Engineer: The target is a VRR-DNA nuclease, with this sequence: MKIPSWLPAYGDQKFRGPCPPEGAEQITFFNQLRAKYPDSYGVIAIHPRNEGKRTHQQTARQKAEGMTKGASDIIIPGSPAFCCELKRQDHTKSQWQEGQIDYLEYARKQGAFVCVAFGWEAAWEALQEWISITKN

The starting binder is this nanobody: DVQLVESGGGVVQPGGSLRLSCVASGYTSDIFLIGWYRQAPGKEREKVAHISDGGNTYYADSAKGRFTISRDESKNTVYLQMNSLRPEDTAAYYCRAYTTPRYKSYWGQGTLVTVSS

Here is the predicted structure of the unmutated complex.
Amino acid sequence: MKIPSWLPAYGDQKFRGPCPPEGAEQITFFNQLRAKYPDSYGVIAIHPRNEGKRTHQQTARQKAEGMTKGASDIIIPGSPAFCCELKRQDHTKSQWQEGQIDYLEYARKQGAFVCVAFGWEAAWEALQEWISITKN
Amino acid sequence: DVQLVESGGGVVQPGGSLRLSCVASGYTSDIFLIGWYRQAPGKEREKVAHISDGGNTYYADSAKGRFTISRDESKNTVYLQMNSLRPEDTAAYYCRAYTTPRYKSYWGQGTLVTVSS
């Protein structure tokens, strides 16, 4: 997949081969986050859910209630916030979904730490960099 | 890439005020975050405050309520207003910028602040 030039990317962009689906990578990331930071980042990190089949009326209601299409897979409040889009380790097996690039760009303009990560370990590397920037 | 020049340091009495300036030049549109750090003699360098491109601010506990970070985008300048200064605020003060897309950092040369009676 194409990565915008302004967007920090983490992971091996040359990797090709079998790899877990995005959902499995996400589960592993949140398990590790809660194990390592049970009293901090593991408490406040969120995955905005936009999955499921919906009617047009249900979609409109959810948007009115505050759902944002394309919101990043991993969001952690902070100064600045952490916004990470999680993709498969082989990025050629992933695609940008509607609104994901736009969300990251708008979040960046509001001062958030933004990235795309190819696998949970790449997202963990981005997390460590964000912690380093915000704490040190 | 990006160059940073600090100014505004000096000698003041306890309770006094100083305003530090950090002027950024070069590819300043890449700047994601600018922070102020300080290093007192015999101590490790510590973060004091930062301001992100979107205006989000952070203050260390030692700075909260006394220091204010702000930015003048038209001049590519970040300020640290320091009020109610104490002898323990005596340090070399450095600005640091992080840039995108690789979150690389750049340091200024520092400016000295001495708070003494």

Where does it sit?

Analyst: Against the target's F113–V114 strand and nearby loops and helices, numbering each chain sequentially rather than by antibody convention. Binder F32 rests on target P80, A112 and F113, CDR2 hydrogen-bonds to the backbone at S79 and Q110, and CDR3 reaches W6, P8, R108, V114 and I133. All structures and outcomes here are computed, not measured. Each round alters the best design so far, the template.

Engineer: Would F to Y at position 32 with G to N at position 54 make binding worse or better?

Analyst: Much worse, by prediction. Binder F32 starts in a largely nonpolar patch, while G54 grazes target K109 through G111. The variant has no reliable pose, so contacts cannot explain the drop.

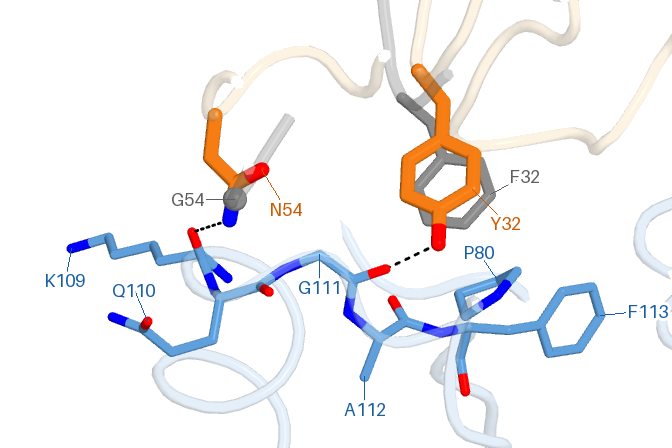
F to Y at position 32 and G to N at position 54, with old side chains gray, new ones orange, and target residues including P80, Q110 and F113 blue. Dashes in these pictures mark polar contacts in a single prediction; the description keeps to bonds found in a majority of the models.

Engineer: Does binding get worse or better if F to Y at position 32 comes with R to N at position 96?

Analyst: Much worse, the model suggests. Binder R96 only brushes target N136 beforehand, and the variant again cannot be placed confidently. Both rounds share the tyrosine, but neither isolates it.

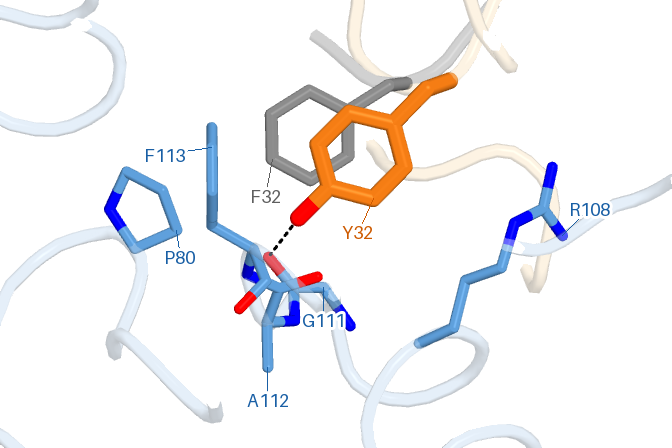
F to Y at position 32, near target P80, R108 and F113.

Engineer: What's the verdict on S to V at position 52 with G to N at position 54?

Analyst: Favorable: much stronger predicted binding. Where serine and glycine hardly reached the target, valine presses against G111 and asparagine hydrogen-bonds to the backbone of K109 and Q110. Helix ends often expose backbone groups, which plausibly suits an amide. Binder F32 and L33 gain packing, though framework Y37 leaves target N136. This becomes the template.

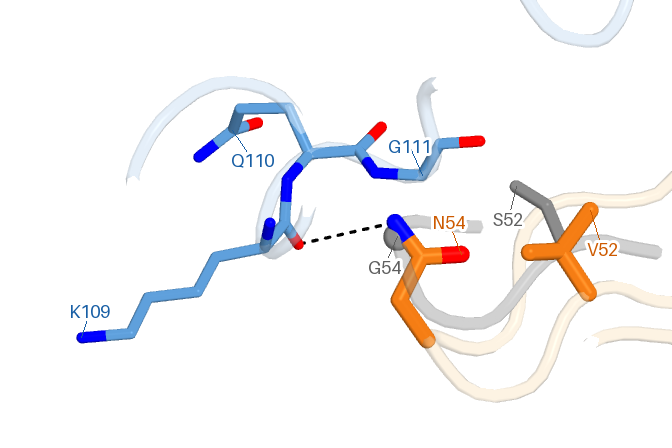
S to V at position 52 and G to N at position 54, beside target K109, Q110 and G111.

Engineer: With F to L at position 32 and H to F at position 50, how would it fare?

Analyst: Far below the template, in the prediction. Binder F32 now spans target P80, R108 and G111 through F113, while H50 skims S79 and P80. Leucine may cover too little of that surface, but no dependable pose emerges to check.

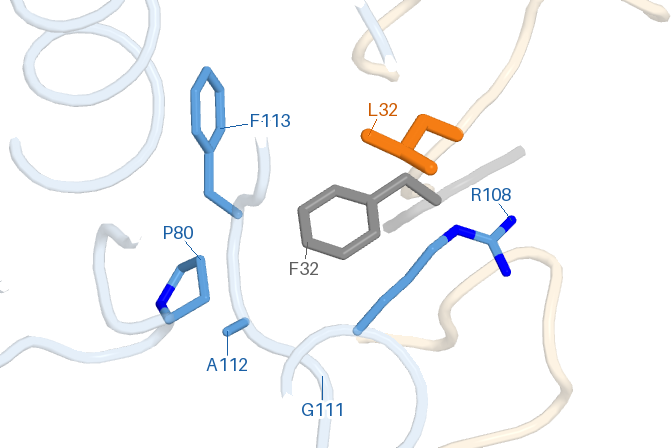
F to L at position 32, among target P80, R108 and F113.

Engineer: Would D to F at position 53 with P to L at position 101 hurt or help?

Analyst: It is predicted to hurt badly. Binder D53 forms a salt bridge with target R108, which uncharged phenylalanine cannot replace. Binder P101 lies against target P8, whereas leucine merely grazes S5. Either loss could matter.

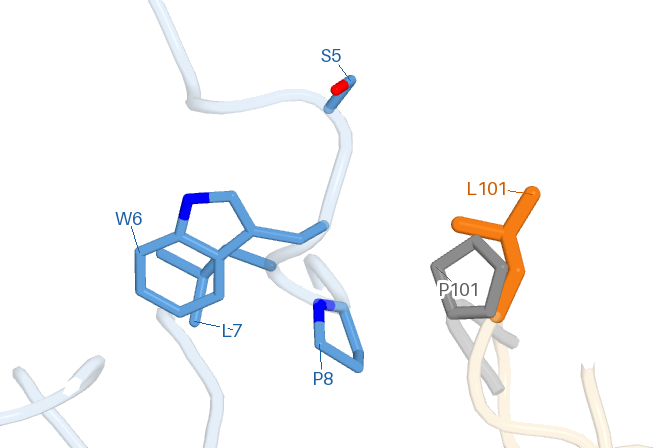
P to L at position 101, by target S5 through P8.

Engineer: Is binding worse or better with V to T at position 52 and R to G at position 96?

Analyst: Much worse, as modelled. Threonine, similar to valine in shape but more polar, loses the contact with target G111. Glycine removes the hydrogen bond that the template's R96 makes to target S132.

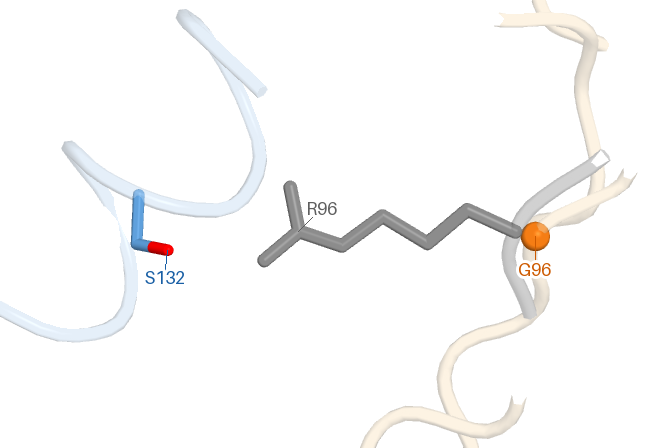
R to G at position 96, near target S132.

Engineer: What's the verdict on V to S at position 52 with D to L at position 53?

Analyst: Unfavorable: much weaker computed binding. The packing against target G111 and the bridge to R108 both vanish. Binder N54 and N56 also lose hydrogen bonds, suggesting that these CDR2 residues support one another.

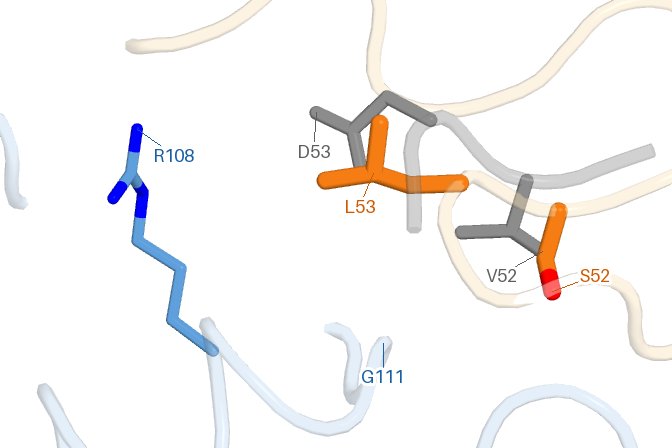
V to S at position 52 and D to L at position 53, with target R108 and G111.

Engineer: How would N to L at position 54 plus P to L at position 101 compare with the template?

Analyst: It is expected to fare far worse. Leucine's side chain cannot reproduce asparagine's bonds to target K109 and Q110, and the proline that met P8 is gone. Where the leucines would sit is uncertain.

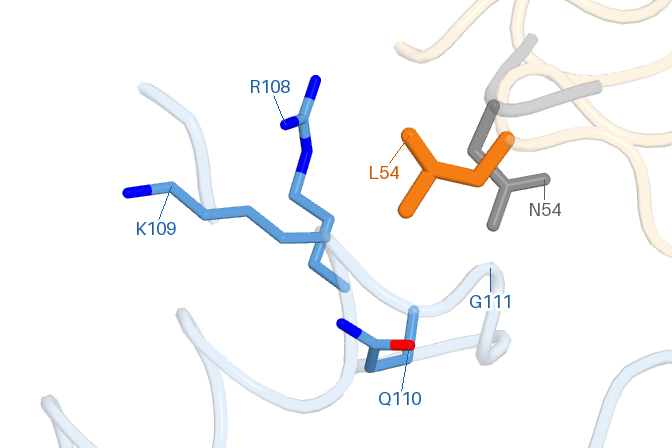
N to L at position 54, beside target R108 through G111.

Engineer: Would N to Q at position 54 with Y to E at position 103 make it worse or better?

Analyst: Neither: predicted binding is about the same, so the template stays. Glutamine lies against target K109 through G111 without asparagine's hydrogen bonds. Glutamate trades tyrosine's contacts with target P8, F113 and E129 for packing and a hydrogen bond at Y10. Gains and losses may cancel.

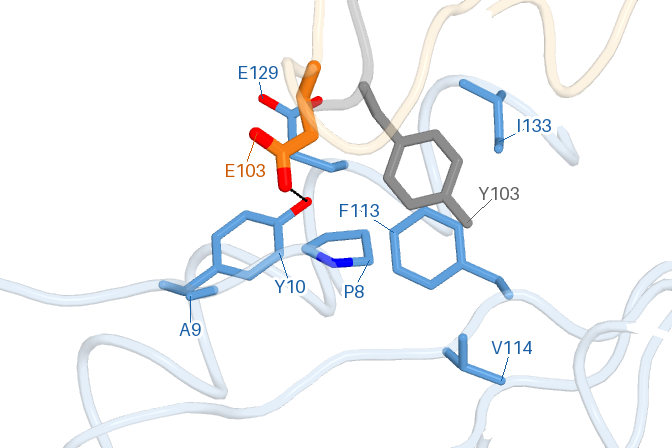
Y to E at position 103, near target P8, Y10, F113 and E129.

Engineer: Does binding get worse or better with N to G at position 54 and T to S at position 100?

Analyst: Much worse, the prediction says. Glycine gives up the backbone bonds to target K109 and Q110, and binder D53 loses its salt bridge. Position 100 makes only glancing contact either way, so the glycine seems the likelier cause.

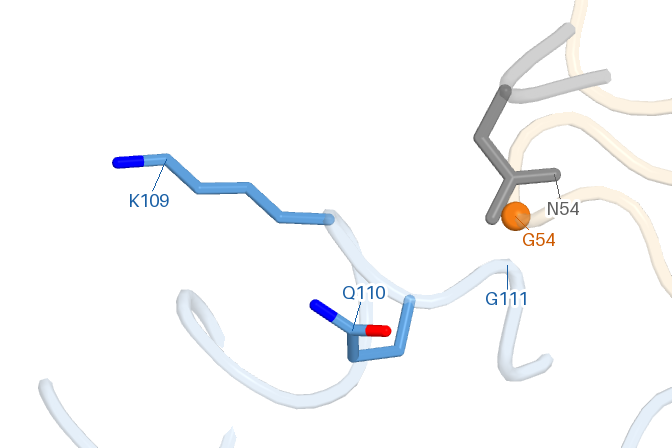
N to G at position 54, facing target K109, Q110 and G111.

Engineer: Your verdict on L to P at position 33 with H to F at position 50?

Analyst: Unfavorable: far weaker predicted binding, with no trustworthy pose. Binder L33 normally leans on target I133, and proline might distort the backbone there. Phenylalanine also removes a polar group near target S79.

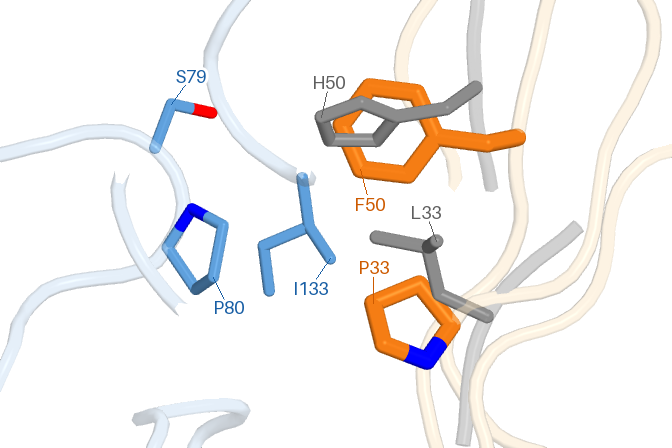
L to P at position 33 and H to F at position 50, with target S79, P80 and I133.

Engineer: Were the binder to carry D to L at position 30 and F to Y at position 32, how would it fare?

Analyst: Better than the template, as computed, and both swaps carry forward. Tyrosine keeps phenylalanine's packing against target R108 and F113, loses P80, and adds hydrogen bonds to the backbone of G111, A112 and F113. Position 30 has no lasting contact before or after. Since this tyrosine accompanied two earlier drops, its value may depend on the reshaped CDR2 or on L30.

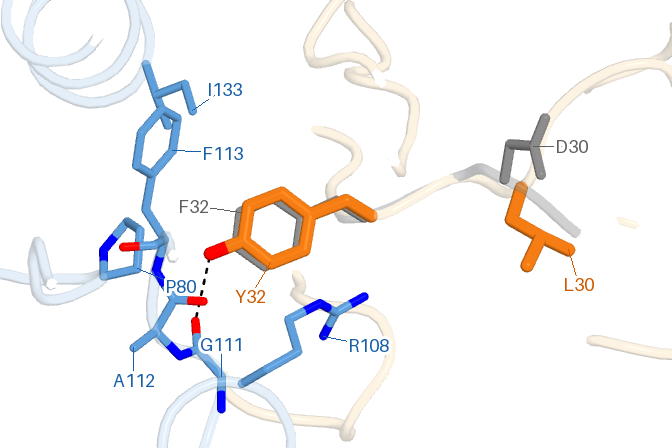
D to L at position 30 and F to Y at position 32, with target R108 and G111 through F113.

Engineer: Would R to Q at position 96 with Y to S at position 103 weaken or strengthen binding?

Analyst: Weaken it greatly, by prediction. Binder R96 bonds to target S132, while Y103 covers P8, Y10 and F113 and bonds to the V114 backbone. Serine is probably too short for that, though the variant's placement is unresolved.

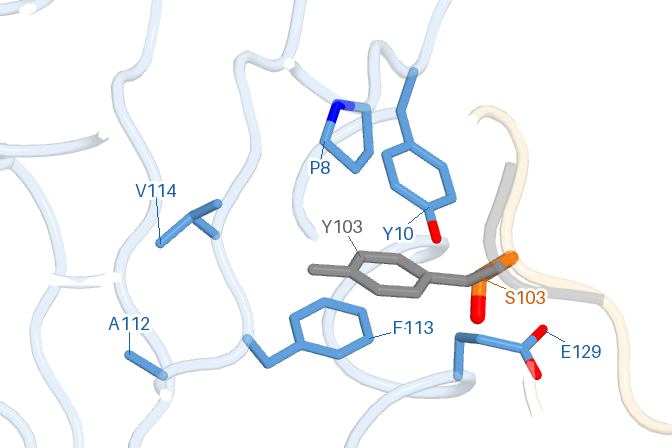
Y to S at position 103, overlaid on the template's pose near target P8, Y10, F113 and V114.

Engineer: Is binding worse or better with L to F at position 33 and T to S at position 100?

Analyst: Much worse, in the model. Phenylalanine might crowd target I133, where leucine fits, while binder T100 only skims W6, P8 and R108. Without a credible pose, that remains a guess.

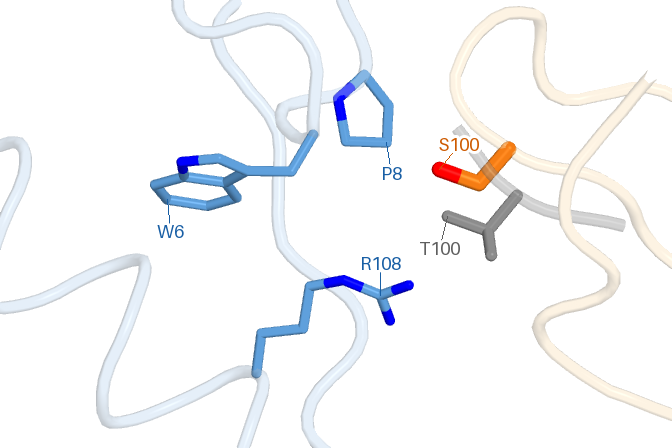
T to S at position 100, near target W6, P8 and R108.

Engineer: What's the verdict on Y to M at position 98 with Y to R at position 103?

Analyst: Favorable: stronger predicted binding, giving a new template. Flexible methionine drops tyrosine's hydrogen bond to target S132 but touches F113 as well as I133. Arginine preserves the packing against P8, Y10 and F113 and the V114 backbone bond, and adds a hydrogen bond to Y10. Its long stem and polar tip appear to suit this mixed surface, though either swap could drive the gain.

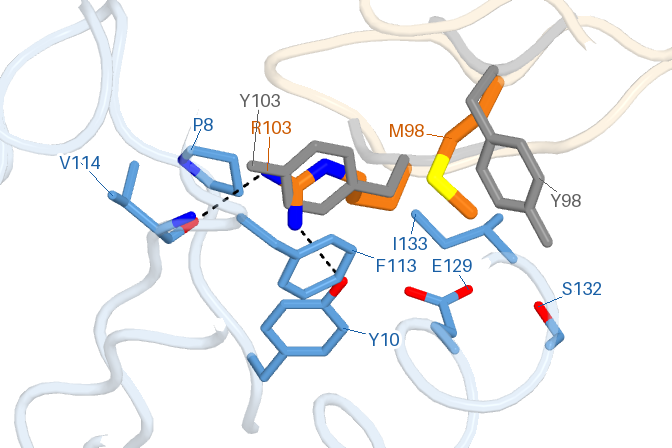
Y to M at position 98 and Y to R at position 103, among target Y10, F113, V114 and I133.

Engineer: How would H to F at position 50 with R to L at position 103 fare against that?

Analyst: Far worse, as modelled. Phenylalanine meets target P80 but forfeits histidine's bond to the S79 backbone. Leucine retains arginine's packing without its bonds to Y10 and V114. Nonpolar contact alone seems insufficient.

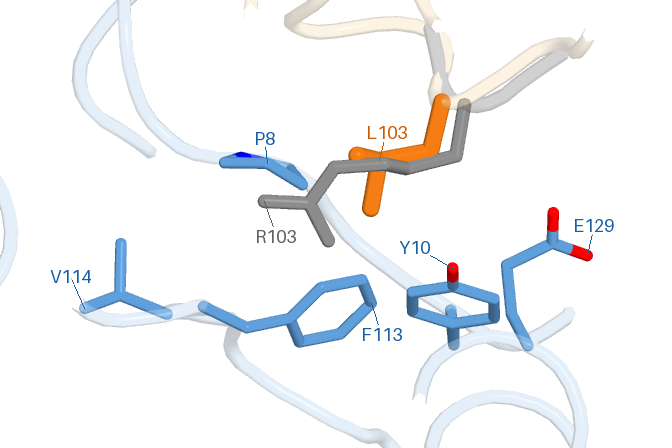
R to L at position 103, beside target P8, Y10, F113 and V114.

Engineer: Would N to Y at position 54 with N to S at position 56 make binding worse or better?

Analyst: Much worse, by prediction. Tyrosine engages target R108 and K109, and serine scarcely reaches Q110. Both asparagines' backbone bonds disappear, and binder V52 leaves G111, so the new contacts apparently cannot compensate.

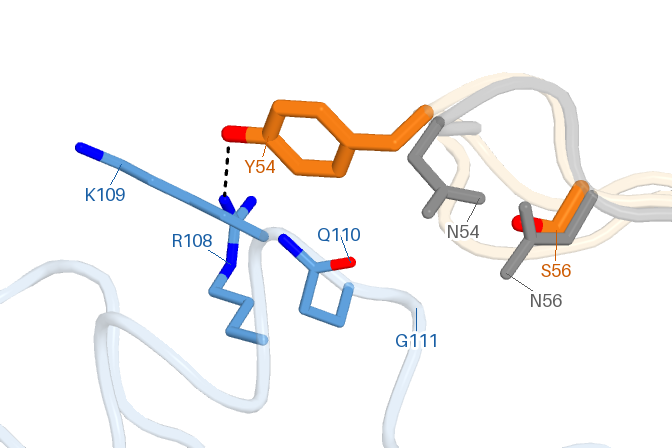
N to Y at position 54 and N to S at position 56, along target R108 through G111.

Engineer: Does binding get worse or better with H to T at position 50 and R to M at position 103?

Analyst: It is expected to be much worse. Threonine may fall short of target S79, and methionine lacks arginine's hydrogen-bond donors for Y10 and V114. No reliable pose is available to confirm either idea.

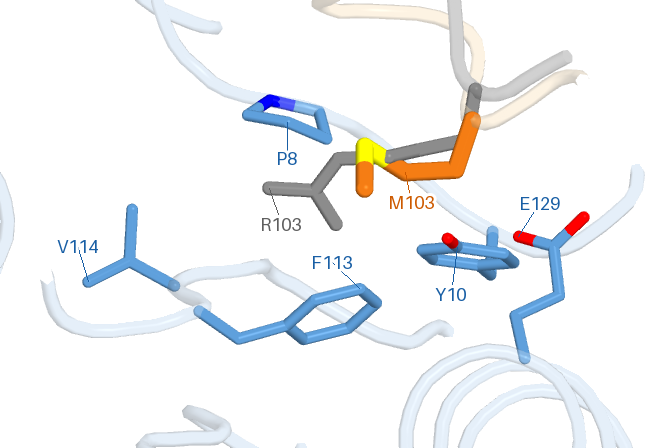
R to M at position 103, overlaid on the template's pose near target Y10, F113 and V114.

Engineer: Which design comes out best overall?

Analyst: The one carrying L30, Y32, V52, N54, M98 and R103, with a confidently modelled interface and far better predicted binding than the start: DVQLVESGGGVVQPGGSLRLSCVASGYTSLIYLIGWYRQAPGKEREKVAHIVDNGNTYYADSAKGRFTISRDESKNTVYLQMNSLRPEDTAAYYCRAMTTPRRKSYWGQGTLVTVSS

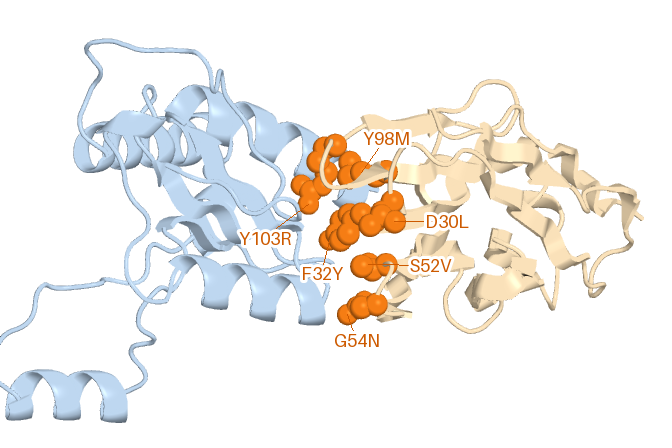
The whole final complex, with the target pale blue, the binder pale orange and side chains that differ from the start as orange spheres.

Engineer: What does this target want from a binder?

Analyst: The predictions favor packing around target F113 combined with hydrogen bonds to exposed backbone. Binder position 32 supplies both with tyrosine, at least in the later templates, and 103 does so with a long, polar-tipped arginine. Nonpolar L33 and M98 cover target I133, and P101 meets W6 and P8.

In CDR2, they favor histidine at 50 for target S79, a small nonpolar residue at 52 for G111, an acid at 53 for R108, and amides at 54 and 56 for the helix end. In CDR3, arginine at 96 holds target S132.

Because swaps came in pairs, individual roles are inferences. Still, the predictions argue against removing the charge at 53 or 96, putting proline or a bulky ring at 33, or trading the hydrogen-bonding groups at 50, 54 and 103 for purely nonpolar side chains.